The starting design is a 69-residue helical minibinder set against bacterial D-glycero-beta-D-manno-heptose 1-phosphate adenylyltransferase. Nothing here is measured: every structure and outcome is a computed prediction.

Target sequence: MTKLQSFESLGDLGRRLREEEKILVLANGAFDLLHVGHLRYLQGAAAAGDYLLVAVNSDASVRRAKGANRPVVPEAERAELVAGLGCVDAVIIFDEDRPDVVIRAFRPHVQAKGTDYRADEVPEAELMASIGGNVVIVGDPKDHSTTALVQRLGK

Starting design: SIEAEKAEVRRMLEELERRFGDRLRRPGNVGGQLAESIARRLEEDDVDRETLRYYERLLRRIRRELERQ

A model of the two together, with the target as the first chain:
Amino acid sequence: MTKLQSFESLGDLGRRLREEEKILVLANGAFDLLHVGHLRYLQGAAAAGDYLLVAVNSDASVRRAKGANRPVVPEAERAELVAGLGCVDAVIIFDEDRPDVVIRAFRPHVQAKGTDYRADEVPEAELMASIGGNVVIVGDPKDHSTTALVQRLGK
Amino acid sequence: SIEAEKAEVRRMLEELERRFGDRLRRPGNVGGQLAESIARRLEEDDVDRETLRYYERLLRRIRRELERQ
Repeated sequence: MTKLQSFESLGDLGRRLREEEKILVLANGAFDLLHVGHLRYLQGAAAAGDYLLVAVNSDASVRRAKGANRPVVPEAERAELVAGLGCVDAVIIFDEDRPDVVIRAFRPHVQAKGTDYRADEVPEAELMASIGGNVVIVGDPKDHSTTALVQRLGK
Repeated sequence: SIEAEKAEVRRMLEELERRFGDRLRRPGNVGGQLAESIARRLEEDDVDRETLRYYERLLRRIRRELERQ
């Protein structure tokens, strides 16, 4: 998978792209059971800049946040699915609950969060501000969710 | 100078507001969110030249996008 990045290379990637004067965007999430809400979120994120890196939560990270029945889709497949979207330039898998390690290594200009957040509620906002970056809210009103899909299938 | 670059960013923000203010404030408009965020951050003491160059690039991108619509 050619879009998959390692933490070892992420700093160099960010540096090269900044030298090319690209505006770097970070999006993050679990992307479990990929749906159109995810696509619209990522398309909105891509529109905010020139290069979109998507940070995907590891299986362990998702399990801590969502419980033992999640993720439904393994991280390698979730990363592959996200990488297959035309609006995505790169993907990285991270183990932490928040993508702070990705932000520190890549140093994005913009972090895009979905409409389930308010701008003043974004956990990474202070870190983004500390590197001169900005946060935006993108995507549809929340009409689609993996949790709702899982509930429908199990009922 | 830093102050001259800040003044340029202010001028760019004022131009966007004058030409596109109503569109910038539409719900979900990414350019509007970014412009508002830049305006708040621009007057902070810790804004450096690299950040100001990023703001200029971002505001030019926003302007071009609005001009295409």

On binder helix 2, Val30, Gln33 and Leu34 gather around target Val136, Ser37 hydrogen-bonds to target Asn134, and Arg41 meets target Ala129. On helix 3, Tyr54, Arg57, Leu58 and Arg61 face target His109, Glu21, Ile23 and Asp50, respectively. Residues belong to the binder unless marked as the target's.

In p.Leu34Tyr + p.Tyr54Thr + p.Arg57Lys, the replaced residues touch target Val136, His109 and Asn134, and Glu21. Predicted affinity worsens sharply. Tyr34 adds contacts with target Ala48 and Val110, and Lys57 pairs with target Asp50, but Thr54 lacks the tyrosine's hydrogen bonds. No single substitution can be blamed.

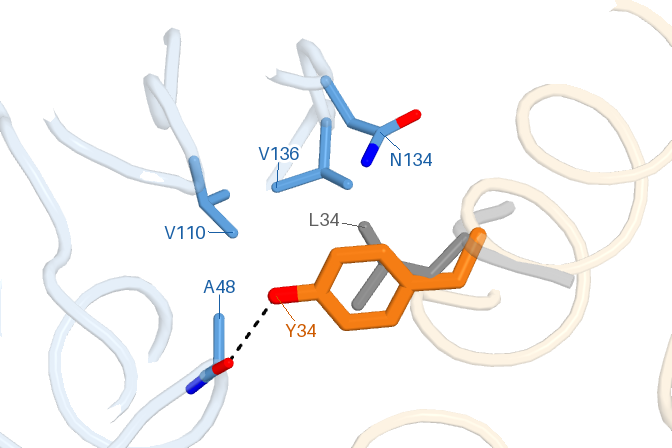
The p.Leu34Tyr site, with the old side chain gray, the new one orange, and target Ala48, Val110 and Val136 blue. In every panel, a dashed line is a polar contact in that particular model; the text follows the consensus of the predictions, so the two can differ.

Substitution p.Arg61Tyr removes a salt bridge to target Asp50 and hydrogen bonds to the backbone of target Ala47 and Gly49. The variant is predicted to underperform the current lead by far. Tyr61 cannot be placed reliably; a rigid, neutral ring probably suits this polar site poorly.

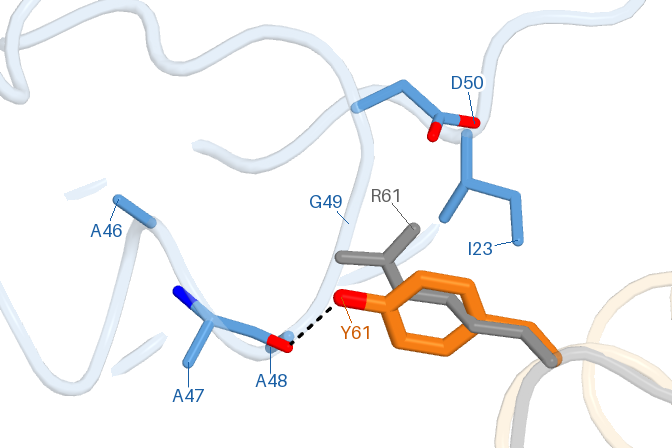
Substitution p.Arg61Tyr beside target Ala47, Gly49 and Asp50.

Variant p.Ile2Leu + p.Glu50Asn + p.Arg61Lys changes the same arginine, along with Ile2, which has no steady contact, and Glu50, which grazes target Arg18 and Arg107. Against the current lead, it ranks far lower for predicted binding. Lys61 retains target Gly49 and Asp50, while Leu2 and Asn50 have no lasting partners. These modest changes do not explain so large a drop.

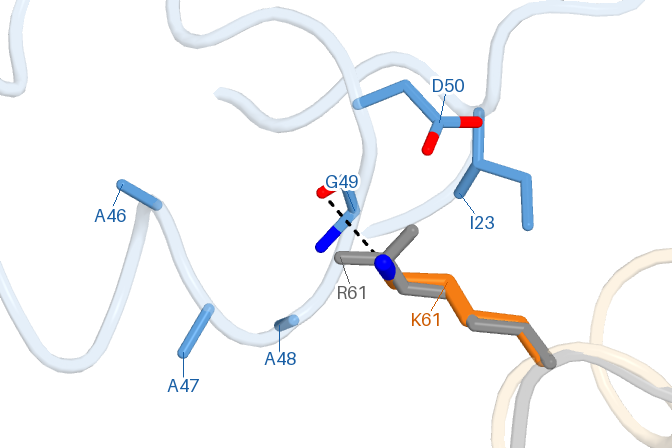
Substitution p.Arg61Lys with target Ile23, Gly49 and Asp50.

In p.Arg41Leu + p.Tyr54Asn + p.Arg57His, the outgoing residues hydrogen-bond to target Ala129, His109 and Asn134 and rest against target Glu21. Predicted affinity is roughly maintained, and the starting design stays. Leu41 and Asn54 keep packing but lose the hydrogen bonds. His57 bonds to the backbone of target Glu21 and touches target Ile23, which may compensate.

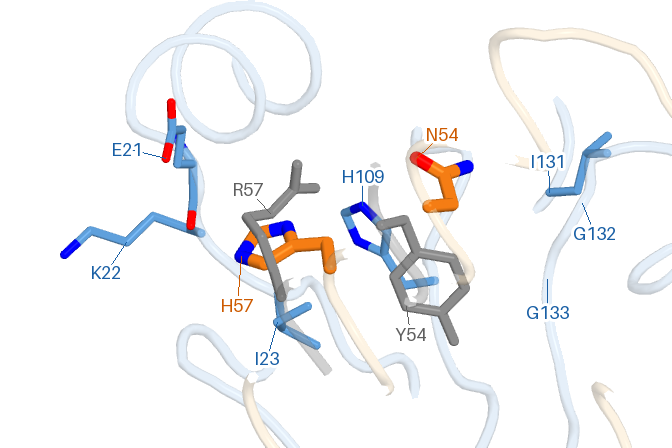
Substitutions p.Tyr54Asn + p.Arg57His near target Glu21, Ile23 and His109.

Substitution p.Leu58Ile reshapes a side chain lying against target Ile23. The variant outperforms the current lead in predicted binding and takes its place. Ile58 keeps that contact, and Leu34 now also touches target Asn134. Branching closer to the backbone may subtly improve how the helices sit.

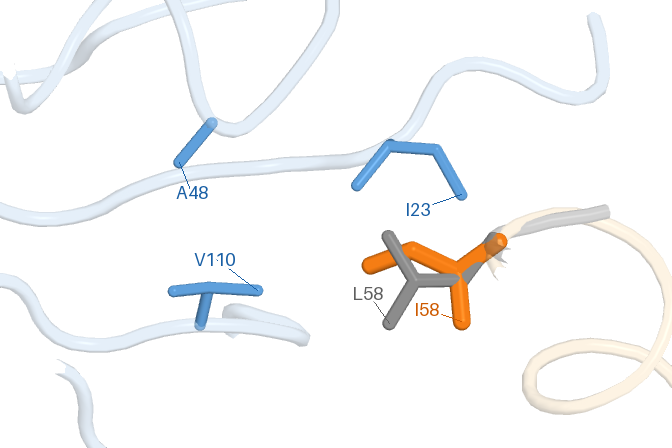
Substitution p.Leu58Ile among target Ile23, Ala48 and Val110.

In this new lead, Glu50 forms a salt bridge with target Arg18, Thr51 touches target Gly132, and Ile58 meets target Ile23. Benchmarked against it, p.Glu50Asp + p.Thr51Ser + p.Ile58Ala ranks about equally for predicted binding and is not kept. All three shorter side chains loosen or lose their contacts, which leaves the tolerance unexplained.

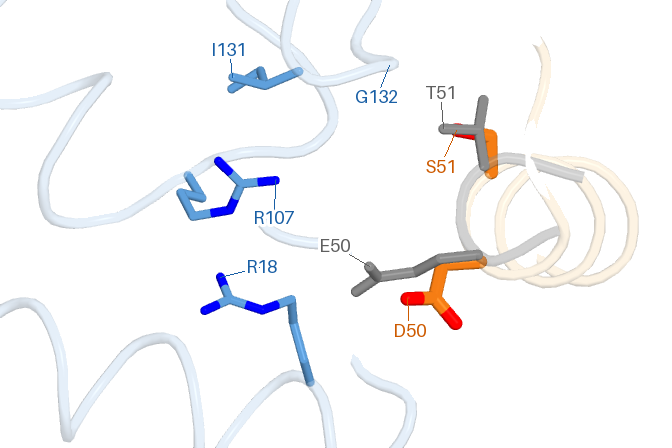
Substitutions p.Glu50Asp + p.Thr51Ser near target Arg18 and Gly132.

Substitution p.Gln33Tyr replaces a glutamine that lies across target Val136 and Ile137 and hydrogen-bonds to the latter's backbone. Computed affinity falls steeply. The model finds no dependable position for Tyr33, suggesting that a bulky ring cannot stand in for the amide along this strand.

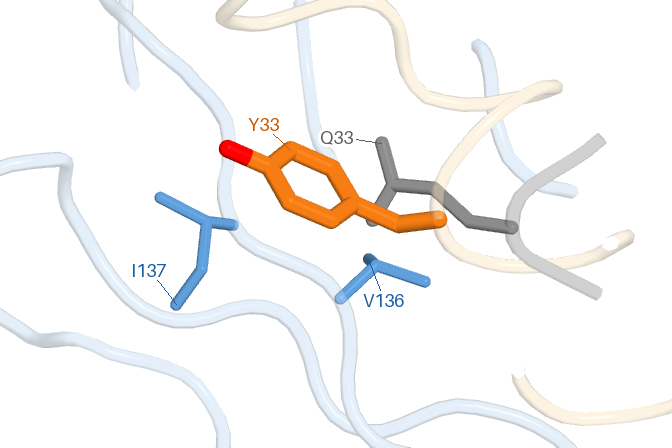
Substitution p.Gln33Tyr beside target Val136 and Ile137.

With p.Arg57Pro, the arginine resting on target Glu21 is exchanged. The variant is expected to underperform the current lead. Pro57 touches target Ile23, while Tyr54 trades its hydrogen bonds to target His109 and Asn134 for one to the backbone of target Arg107. Proline lacks a backbone amide hydrogen and probably disturbs helix 3.

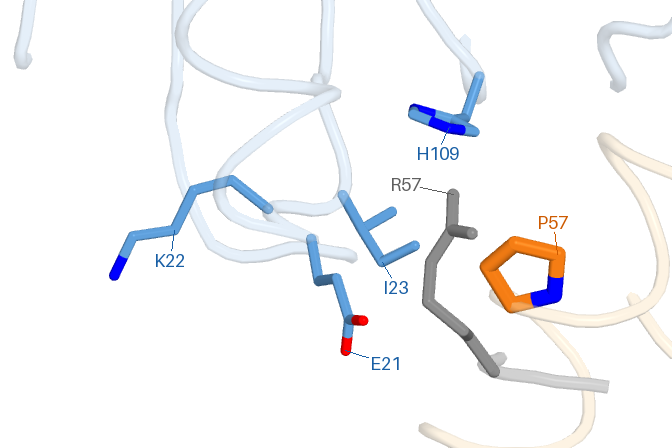
Substitution p.Arg57Pro with target Glu21, Ile23 and His109.

Made alone, p.Arg61Lys alters the residue that bonds to target Gly49 and pairs with target Asp50. Its modelled binding ranks about level with the current lead, which stands. Lys61 only leans on target Gly49, so the salt bridge seems dispensable here, at least when a flexible, positive side chain remains.

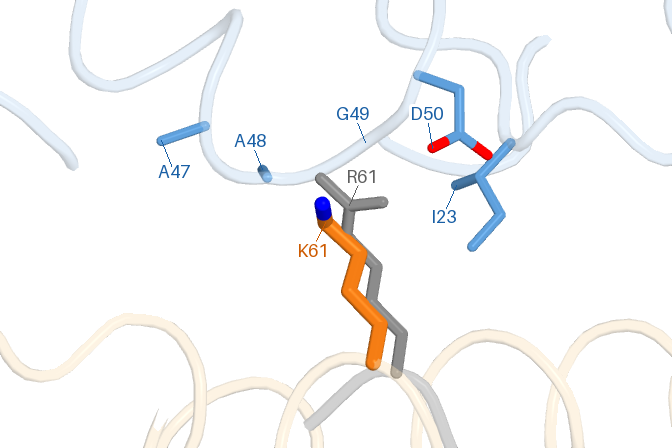
Substitution p.Arg61Lys next to target Gly49 and Asp50.

Variant p.Arg41Asn + p.Glu50Asp + p.Thr51Val changes residues contacting target Ala129 and Gly133, Arg18, and Gly132. Predicted affinity worsens. Val51 still touches target Gly132, but Asn41 merely brushes target Gly133 and Asn134, and Asp50 loses the salt bridge. Weakening both sites together may account for the decline.

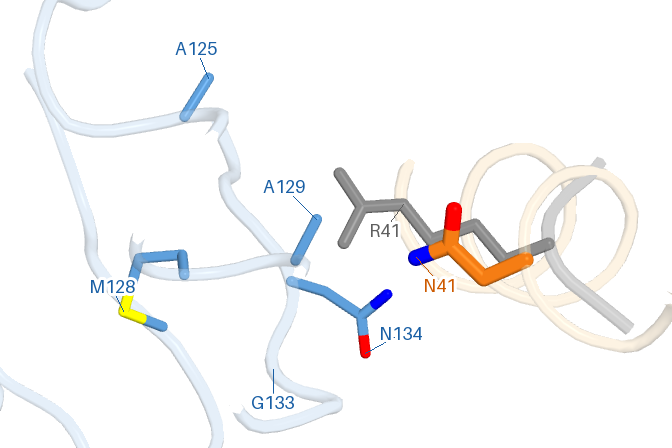
Substitution p.Arg41Asn near target Ala129, Gly133 and Asn134.

In p.Ile38Val + p.Glu44Arg + p.Thr51Glu, the original Ile38 skims target Asn134, Glu44 has no steady partner, and Thr51 touches target Gly132. The set heavily underperforms the current lead in predicted binding. The replacements make much the same contacts, though Arg41 no longer rests on target Ala129. A new charge beside the target backbone could be costly, but the contacts do not settle the cause.

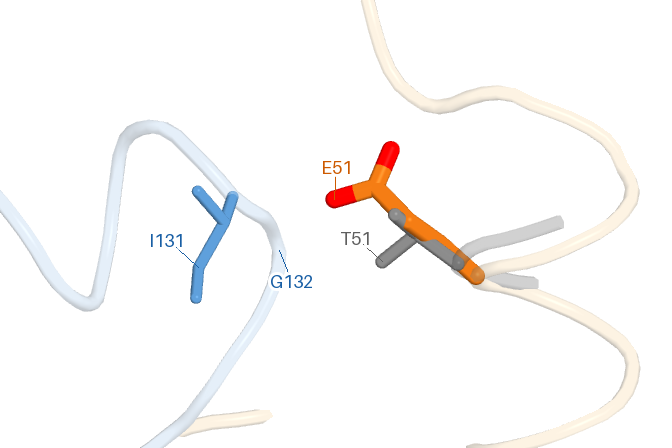
Substitution p.Thr51Glu beside target Ile131 and Gly132.

Substitution p.Arg57Leu replaces the arginine lying against target Glu21. Compared with the current lead, it ranks about equally for computed binding and is not adopted. Leu57 only grazes target Glu21 and Ile23, and Tyr54 loses the same hydrogen bonds as with proline. The proline penalty therefore more likely reflects backbone strain than those missing bonds.

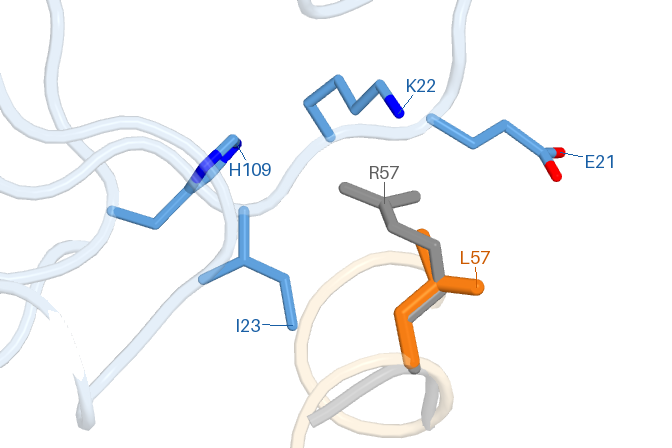
Substitution p.Arg57Leu with target Glu21, Ile23 and His109.

Variant p.Gln33Met + p.Tyr54Thr + p.Ile58Leu changes residues hydrogen-bonded to target Ile137, His109 and Asn134, and restores leucine against target Ile23. Expected affinity drops greatly. Met33, Thr54 and Leu58 touch target Ile137, His109 and Ile23, respectively, but the hydrogen bonds vanish, and neither Val30 nor Met33 holds target Val136. A looser grip on this strand plausibly contributes, although no substitution is isolated.

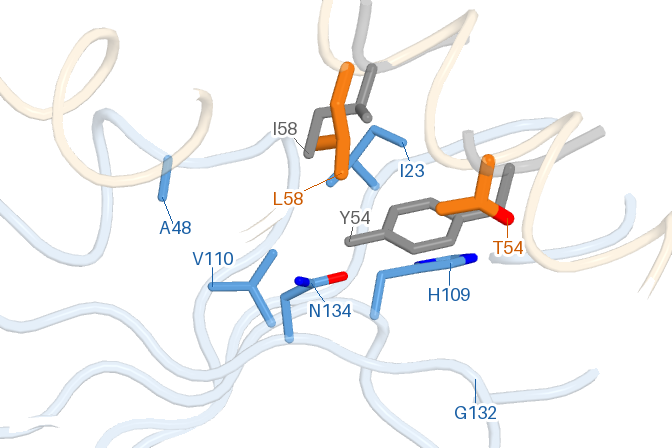
Substitutions p.Tyr54Thr + p.Ile58Leu among target Ile23, His109 and Asn134.

Substitution p.Glu50Asn neutralizes the partner of target Arg18. The variant is predicted to underperform the current lead. Asn50 makes no steady contact. Aspartate also lost the salt bridge, yet was tolerated in one combination, so negative charge here may help even without direct pairing.

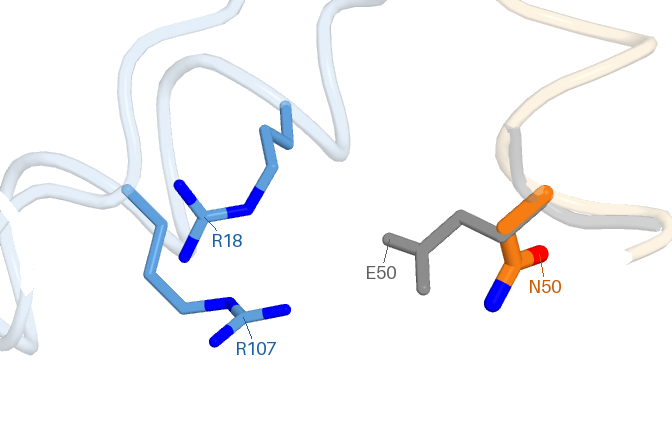
Substitution p.Glu50Asn near target Arg18 and Arg107.

With p.Gln33Leu, a hydrophobic group replaces the amide bonded to the backbone of target Ile137. Benchmarked against the current lead, the variant ranks far lower for predicted binding. The placement of Leu33 is uncertain. Together with the tyrosine and methionine variants, this suggests that the site depends on glutamine's reach and hydrogen bonding.

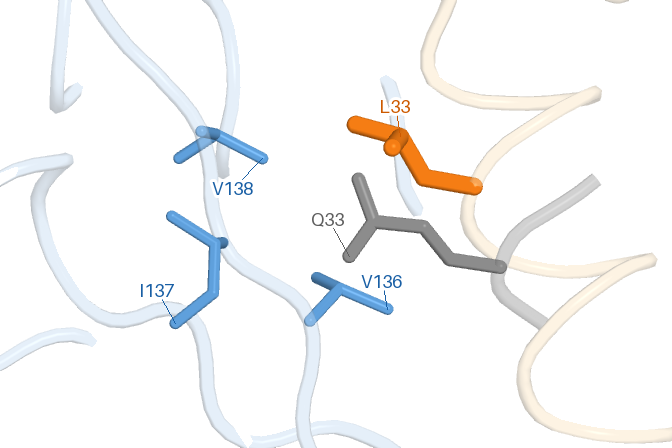
Substitution p.Gln33Leu beside target Val136, Ile137 and Val138.

In p.Arg41Asn + p.Glu43Ala + p.Asp45Glu, only the outgoing arginine has steady contacts, with target Ala129 and Gly133. Predicted affinity improves, and the variant becomes the current lead. Asn41 keeps a hydrogen bond to the backbone of target Gly133, Glu45 reaches from a loop to target Ala129, and Tyr55 gains packing and a backbone hydrogen bond at target Gly132. Asn41 also appeared in a lower-ranked variant, so the benefit may depend on the combination.

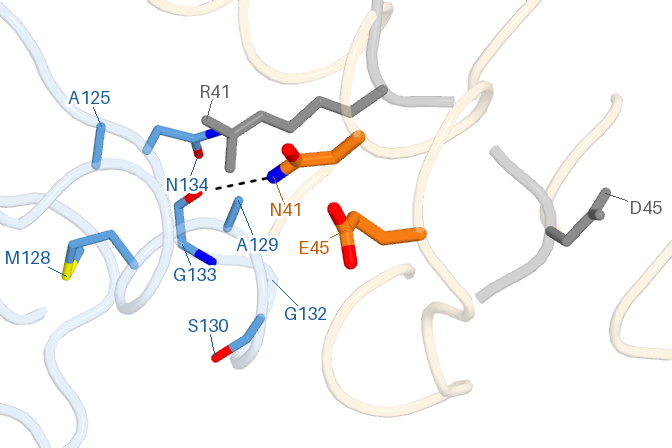
Substitutions p.Arg41Asn + p.Asp45Glu with target Ala129, Gly132 and Gly133.

Substitution p.Ile38Tyr enlarges a helix 2 residue that only skims target Asn134. The variant falls far short of the current lead in modelled binding. Tyr38 has no reliable placement, so contacts offer no explanation; the ring may crowd the interface or the binder's own core.

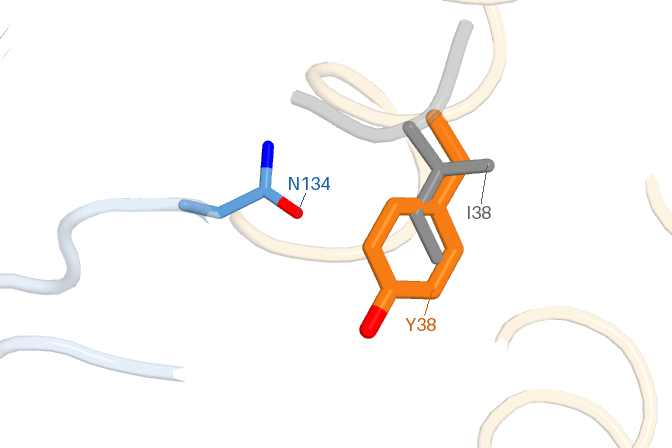
Substitution p.Ile38Tyr next to target Asn134.

The best design overall carries p.Arg41Asn + p.Glu43Ala + p.Asp45Glu + p.Leu58Ile. It ranks far above the start for predicted binding, and its interface is modelled with confidence.

Final design: SIEAEKAEVRRMLEELERRFGDRLRRPGNVGGQLAESIARNLAEEDVDRETLRYYERILRRIRRELERQ

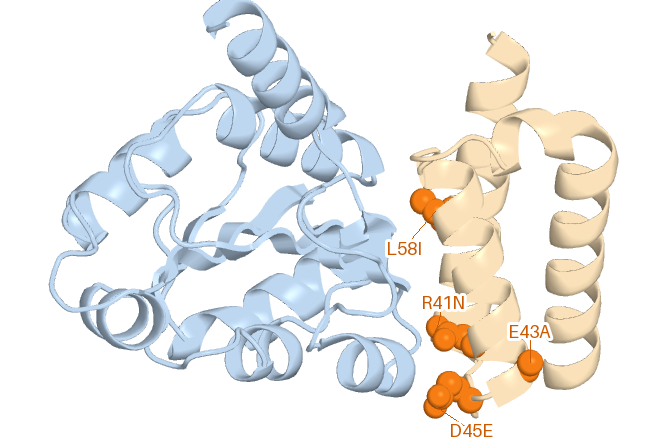
The final complex, with the target pale blue, the binder pale orange, and side chains that differ from the start as orange spheres.

Against this target, the predictions favor nonpolar packing bordered by hydrogen bonds to exposed backbone. On helix 2, that means Gln33 bonded to target Ile137, aliphatic side chains at 30 and 34 over target Val136, and the small polar Ser37 at target Asn134, though positions 30 and 37 were never varied. Asn41 and Glu45, introduced together with Ala43, join Tyr55 in covering target Ala129, Gly132 and Gly133.

On helix 3, the predictions favor glutamate at 50 facing target Arg18, isoleucine over leucine at 58 against target Ile23, and a flexible, positive side chain at 61 near target Gly49 and Asp50. Tyr54 spans target His109 and Asn134, though its hydrogen bonds appear expendable, and position 57 tolerates leucine. The single substitutions argue against tyrosine at 33, 38 or 61, leucine at 33, asparagine at 50 and proline at 57. Threonine at 54 and glutamate at 51 are also suspect, but only on evidence from combinations.